Engineer: The target is a DUF3291 domain-containing protein: MATEHHIAQLNLTLPAVPADSPEFTDDDFVESFDKITRKAQFTDGYVWRLFGGSADGRRVLDAVWPDDPRIVVNLSVWETFDSLREFVYRGAHADFMRRRAKALTVPFSEAYQVLWWIPAWTAPTVAEARERLLHLREHGPSPYAFTFTRTFPPEALADQAVQTQALQDQALQDHAEPGISGR

The starting minibinder is: MTEEERETIGKKLKFAVADIDETLAELEEAIESDDDDDEEELAELQKGLPFAIRRLEKALEEI

Predicted complex (target, then binder):
């Protein structure tokens, strides 16, 4: 029961040059991205990562953002928040490489990273990750979808689900008028 | 050993094997290359393979 959840992390990157363009070299970007991604596999607490998002383009349909196929998806699963945070922030070399990749990428105007709890030893899908990111953008950090700076324990999911169901049951019992909201 | 524990061990084994397979595929590609940048990639891959193997060994110890 104590290790029933792992933590999933989505990170989006928008390259300044289309990843499928044969006229533009993506060696620096792809190499840096592969090195950072591969280091995850060598890190304590690593569980899983999405392979593919690389140059061939055929995995693009499953590994790219539906709203903008130029967006590169990085998706991984970790045993604990601390192991994930250590990987992302401890590596000054990885941070430096990410800064170099930022010279080759376009910044986002909304949240482009999201964390959530997932059942232990389970691999998420891009569709699941998208749902979590959209929830974070709409509602802010919550037990369902959160950030590195505002976290929640996995037990908070059960409490949130119970509260939501109770509110729905009360609304069904009390309501005839649409649009009444107090929560 | 419970059914739930056996199922979890199976998932750990599957994840560990997948990591090894992907690492070996990339290592094979790097060995066939003459590029200087591939020498650095080869060294990184060599460092990481023991970690993937250790994950498999840890899962086996749970049996």
């Amino acid at each position: 029961m104590a290790t029933e959840h792992h933590i999933a992390q989505l990170n989006l990157t928008l390259p300044a040059v289309p990843a499928d363009s044969p006229e533009f070299t993506d060696d620096d970007f792809v190499e840096s991205f592969d090195k950072i991604t591969r280091k995850a596999q060598f890190t304590d607490g690593y569980v899983w990562r999405l392979f593919g998002g690389s140059a061939d383009g055929r995995r693009v349909l499953d590994a790219v953002w539906p709203d903008d196929p130029r967006i590169v998806v990085n998706l991984s699963v970790w045993e604990t928040f601390d192991s994930l945070r250590e990987f992302v922030y401890r590596g000054a070399h990885a941070d430096f490489m990410r800064r170099r990749a930022k010279a080759l990428t376009v910044p986002f105007s909304e949240a482009y990273q999201v964390l959530w709890w997932i059942p232990a030893w389970t691999a998420p899908t891009v569709a699941e990750a998208r749902e979590r990111l959209l929830h974070l953008r709409e509602h802010g950090p919550s037990p369902y979808a959160f950030t590195f700076t505002r976290t929640f324990p996995p037990e908070a999911l059960a409490d949130q689900a119970v509260q939501t169901q109770a509110l729905q049951d009360q609304a069904l019992q009390d309501h005839a008028e649409p649009g009444i909201s107090g929560r | 050993m419970t059914e739930e524990e056996r199922e979890t061990i199976g998932k750990k084994l599957k994840f560990a094997v997948a990591d090894i397979d992907e690492t070996l595929a990339e290592l094979e590609e790097a060995i066939e290359s003459d590029d200087d940048d591939d020498e650095e990639e080869l060294a990184e891959l060599q460092k990481g393979l023991p970690f993937a193997i250790r994950r498999l060994e840890k899962a086996l110890e749970e049996i």

All structures and outcomes here are model predictions, untested by experiment.

What happens on changing the binder's phenylalanine 51 to histidine and arginine 55 to serine?

Analyst: The candidate scores below the starting design, which remains the parent. Originally, binder Phe51 rests against target Phe42, while binder Arg55 lies on target Tyr46 and hydrogen-bonds to the Val47 backbone. The candidate has no reliable pose, so its contacts are unknown.

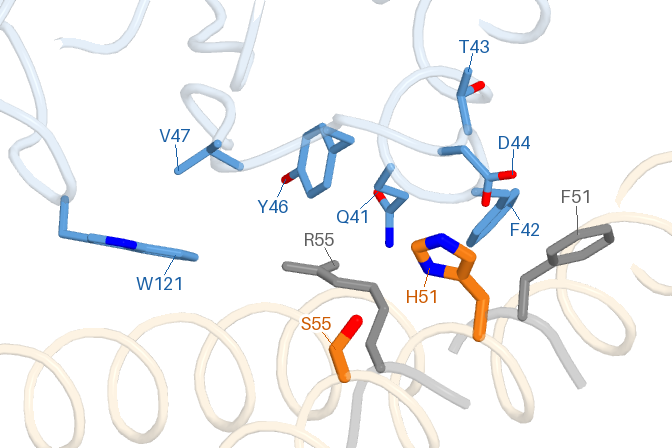
Phenylalanine 51 to histidine and arginine 55 to serine near target Phe42, Tyr46 and Val47, with old side chains gray, new ones orange and target residues blue. Throughout, dashed lines are the polar contacts of just the one model drawn; the description keeps to bonds found in a majority of the models.

Engineer: What about glutamate 26 to glutamine with phenylalanine 51 to lysine?

Analyst: That pair is predicted to be beneficial and is carried forward. Binder Gln26 trades a salt bridge with target Arg38 for packing against it and hydrogen bonds to Arg38 and Gln41. Binder Lys51 still lies against target Phe42 and adds a hydrogen bond to its backbone. Either edit could be responsible.

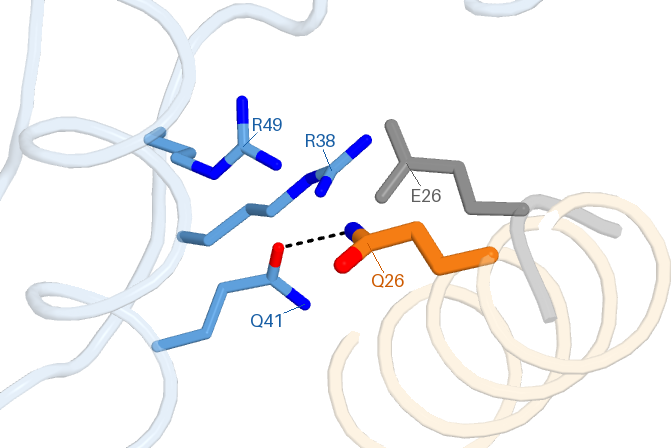
Glutamate 26 to glutamine, with target Arg38, Gln41 and Arg49.

Engineer: And glutamate 29 to tryptophan with glycine 48 to valine?

Analyst: This scores below the parent and is dropped. The tryptophan only grazes target Ala55, probably leaving its hydrophobic ring exposed. The valine presses on target Gln41 and Phe42, where glycine made little contact, and may crowd them.

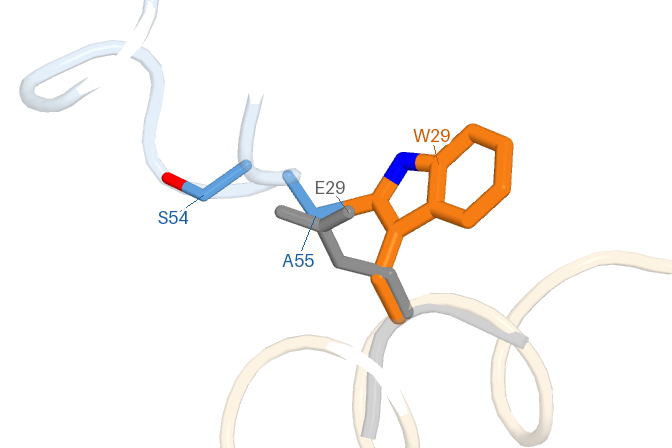
Glutamate 29 to tryptophan near target Ser54 and Ala55, with the old binder superimposed on the new pose.

Engineer: How do lysine 11 to arginine and glutamate 22 to serine fare?

Analyst: Together they score above the parent, and both stay. Where the lysine leaned on target Trp121, arginine hydrogen-bonds to that residue's backbone and contacts Thr122. The serine keeps the contact with target Phe51 and adds a hydrogen bond to Gln41. These new polar contacts plausibly help.

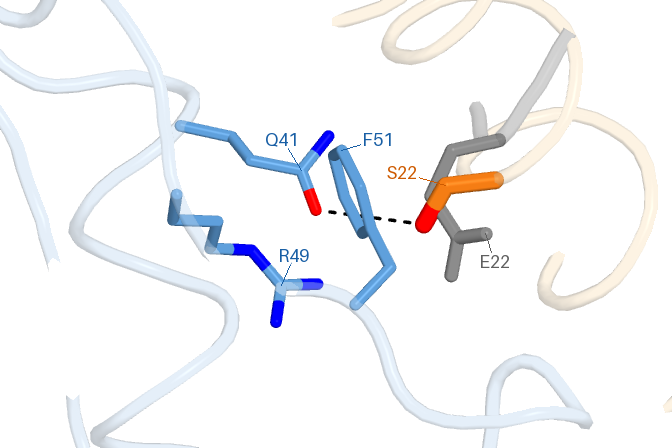
Glutamate 22 to serine, with target Gln41, Arg49 and Phe51.

Engineer: What comes of glutamate 44 to aspartate and proline 50 to serine?

Analyst: They are predicted to be beneficial, giving a new parent. The shorter aspartate preserves the salt bridge to target Lys39 and also meets Phe42. The pose shifts, pairing binder Glu40 with target Lys39 and bringing binder Lys47 onto target Phe42, though binder Gln26 loses its bond to target Arg38. Binder position 50 has no lasting contact either way, but removing proline may relax the second helix.

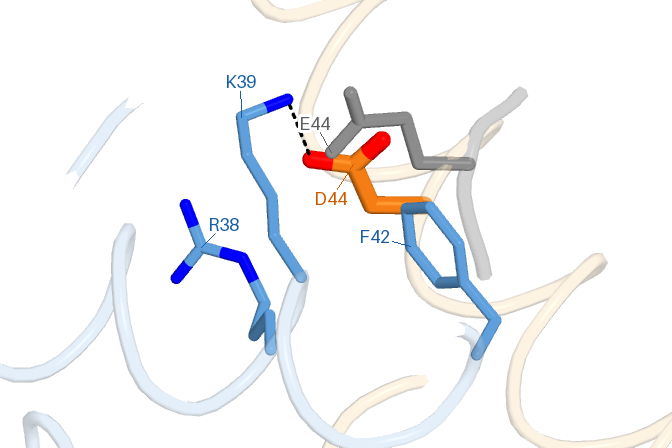
Glutamate 44 to aspartate, with target Arg38, Lys39 and Phe42.

Engineer: What does alanine 25 to glutamate do?

Analyst: It scores below the parent, so alanine stays. The alanine had no steady contact, and glutamate merely brushes target Arg58. Among other shifts, binder Thr23 loses its hydrogen bond to target Gln41, and binder Glu40 its salt bridge to target Lys39, perhaps outweighing gains elsewhere.

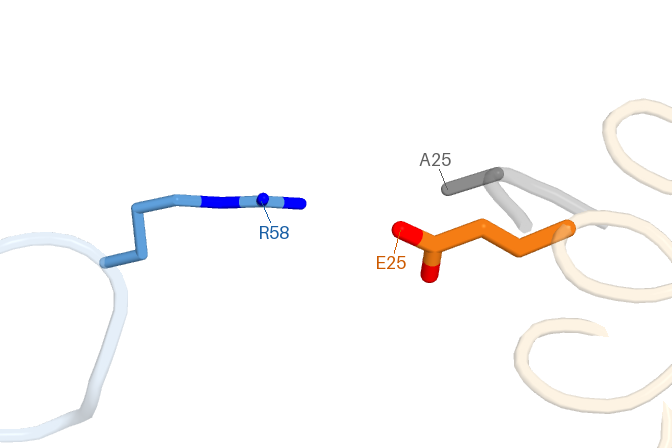
Alanine 25 to glutamate, with target Arg58.

Engineer: And glycine 48 to glutamine?

Analyst: That is predicted to be strongly deleterious and is discarded. Glycine hardly reached target Gln41 and Phe42, whereas glutamine contacts both and hydrogen-bonds to Gln41. Yet binder Thr23, Glu40 and Glu41 all lose contacts, suggesting that the extra bulk unsettles the surrounding fit.

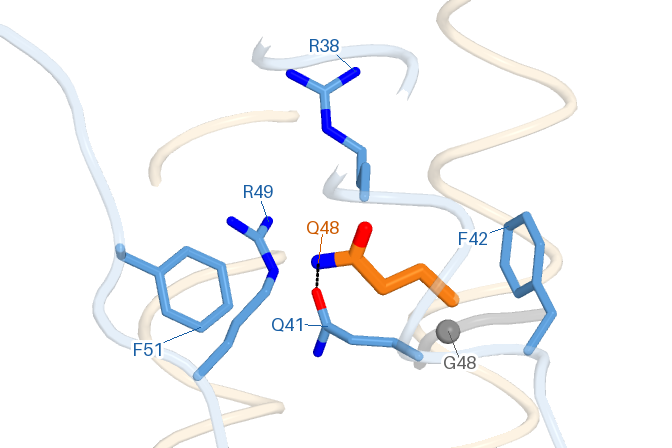
Glycine 48 to glutamine, with target Arg38, Gln41 and Phe42.

Engineer: How about lysine 12 to glutamate with phenylalanine 15 to methionine?

Analyst: The candidate scores far below the parent, which stands. Binder residue 12 still touches target Trp121, and methionine meets the same target residues as phenylalanine: Val47, Trp48, Trp121, Thr122 and Ala123. Binder Asp19 loses its hydrogen bond to target Tyr46, but otherwise the contacts explain little. A flexible chain may fill this hydrophobic site less well than a ring, or the charge reversal may hurt.

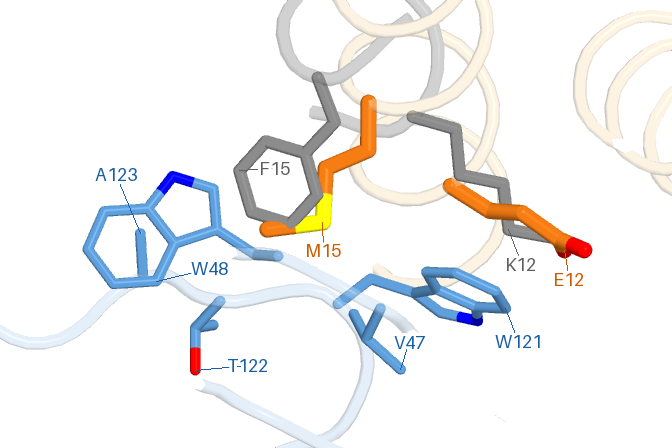
Phenylalanine 15 to methionine and lysine 12 to glutamate, with target Val47, Trp48 and Trp121.

Engineer: What follows from glutamate 4 to leucine, alanine 18 to glycine and arginine 55 to glutamine?

Analyst: A strongly deleterious effect is predicted, and none is kept. Glutamine loses the arginine's hydrogen bond to the target's Val47 backbone and its contact with Trp121. Glycine gives up a faint touch on target Phe51 and may loosen the first helix, while binder residue 4 remains outside the interface. Losing arginine is a likely cause, though it isn't isolated.

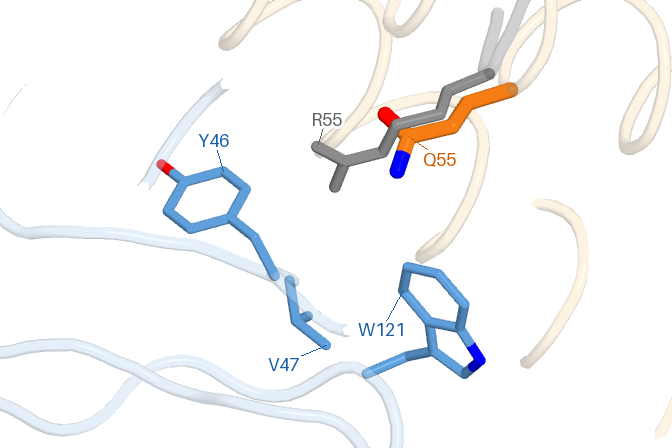
Arginine 55 to glutamine, with target Tyr46, Val47 and Trp121.

Engineer: And aspartate 19 to glutamate with glutamine 26 to proline?

Analyst: They score below the parent and are set aside. The glutamate hydrogen-bonds to target Gln41 as well as Tyr46, the aspartate's partner, but binder Thr23 loses its own bond to Gln41. Proline, like the glutamine, only skims target Arg38, and it may distort the helix.

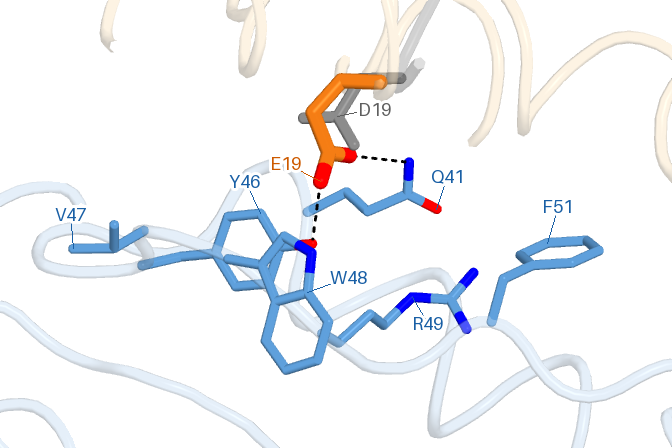
Aspartate 19 to glutamate, with target Gln41 and Tyr46.

Engineer: What about aspartate 44 to leucine, glycine 48 to tyrosine and lysine 51 to leucine?

Analyst: This candidate scores far below the parent and goes no further. Binder Tyr48 and Leu51 both contact target Phe42, but the lysine's hydrogen bond to the target's Thr43 backbone disappears. So do the salt bridges from binder Asp44 and Glu40 to target Lys39. Lost charge pairing and the tyrosine's bulk could both contribute.

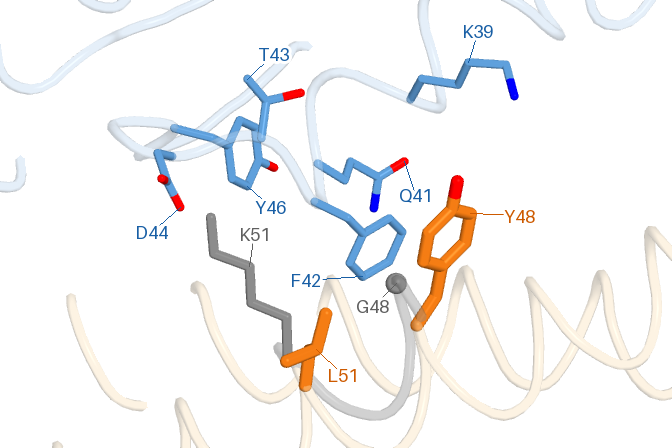
Lysine 51 to leucine and glycine 48 to tyrosine, with target Lys39, Phe42 and Thr43.

Engineer: How does glycine 48 to alanine fare?

Analyst: It is predicted to be beneficial and joins the parent. The methyl group settles against target Gln41, which glycine scarcely reached, although binder Lys51 loses its bond to target Thr43. The gap seems to suit a methyl group better than the larger side chains tried.

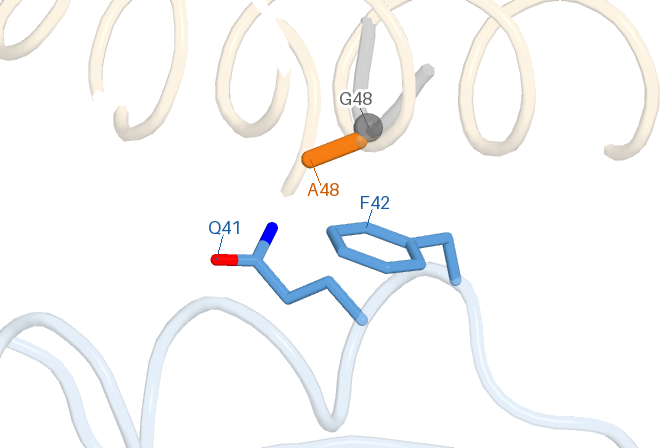
Glycine 48 to alanine, with target Gln41 and Phe42.

Engineer: And lysine 47 to tryptophan?

Analyst: That scores far below the parent, so lysine stays. The lysine lies along target Phe42, whereas the candidate cannot be placed with confidence. A rigid double ring may not fit there, but no contacts are available to confirm that.

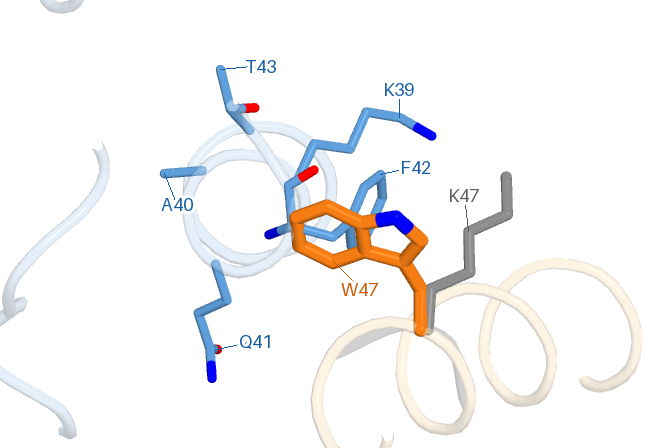
Lysine 47 to tryptophan, superimposed on the parent's pose near target Lys39, Phe42 and Thr43.

Engineer: What does alanine 48 to methionine do?

Analyst: It is predicted to be strongly deleterious, and alanine remains. Methionine reaches beyond target Gln41 to Arg38 and Phe42, but binder Thr23 and Glu40 lose their polar contacts, as they did with glutamine here. Again, bulk appears to cost more nearby than it gains locally.

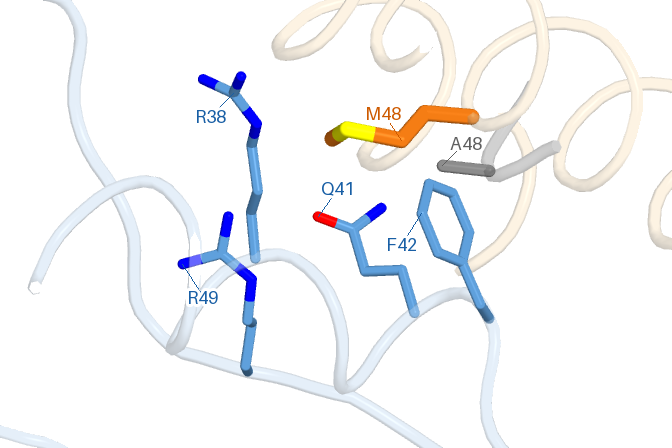
Alanine 48 to methionine, with target Arg38, Gln41 and Phe42.

Engineer: How about alanine 18 to phenylalanine, alanine 43 to glutamate and lysine 51 to valine?

Analyst: The candidate scores above the parent and replaces it. Binder Phe18 reaches target Phe51, where alanine had no steady contact. Binder Val51 sits against target Phe42, which the lysine was by now only grazing. Binder residue 43 has no regular partner before or after, so added hydrophobic packing is the likeliest explanation, with no single edit isolated.

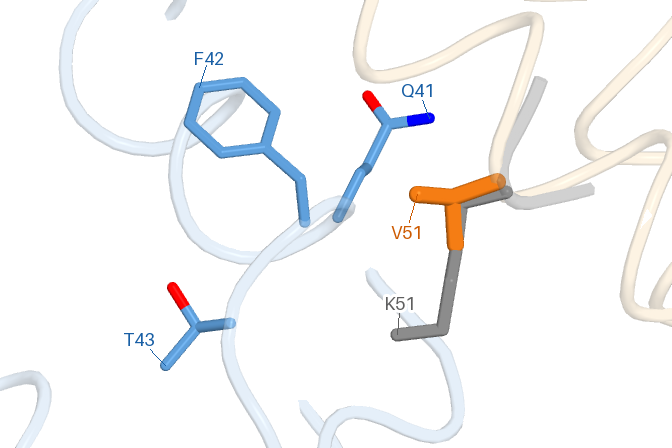
Lysine 51 to valine, with target Gln41, Phe42 and Thr43.

Engineer: And phenylalanine 15 to glutamate, phenylalanine 18 to tyrosine and glutamate 41 to tyrosine?

Analyst: These are predicted to be strongly deleterious and are dropped. No dependable pose emerges, so only the parent's contacts offer clues. The edits would put a charge in the hydrophobic site by target Trp48 and Trp121, add a hydroxyl near target Phe51, and remove salt bridges to target Lys35 and Arg38.

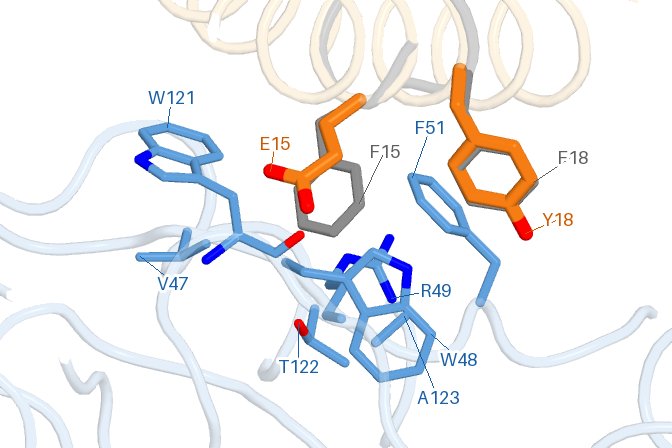
Phenylalanine 15 to glutamate and phenylalanine 18 to tyrosine, superimposed on the parent's pose near target Trp48, Phe51 and Trp121.

Engineer: Which design is best overall?

Analyst: The candidate that introduces binder Phe18, Glu43 and Val51 scores far above the start and has a confidently predicted interface. Its sequence is: MTEEERETIGRKLKFAVFDIDSTLAQLEEAIESDDDDDEEELEDLQKALSVAIRRLEKALEEI

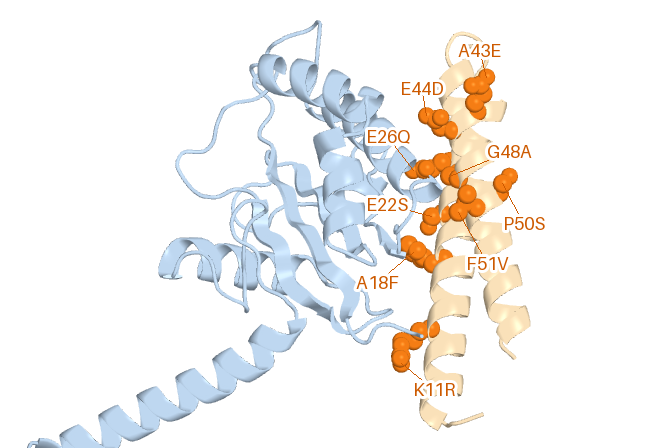
The whole final complex, with the target pale blue, the binder pale orange and side chains that differ from the start as orange spheres.

Engineer: What does this target want from a binder?

Analyst: On the binder's first helix, the predictions favor aromatic rings: Phe15 against target Val47, Trp48 and Trp121 through Ala123, and Phe18 against target Phe51. The long, basic binder residues Arg11 and Lys12 lie on target Trp121. Polar side chains supply hydrogen bonds, from binder Asp19 to target Tyr46, Thr23 to target Gln41, and Gln26 to target Asp34 and Arg38.

On the second helix, they favor acids at binder positions 40, 41 and 44, facing target Lys35, Arg38 and Lys39. Binder Lys47 and Val51 cover target Phe42, small Ala48 fits against target Gln41, and Arg55 bonds to the target's Val47 backbone.

The clearest things to avoid are bulky side chains at binder position 48 and tryptophan at 47, with a smaller penalty for glutamate at 25. Replacing binder Phe15 or Arg55, removing the interface acids, or putting proline at 26 also looks unfavorable, though that evidence comes from combined edits.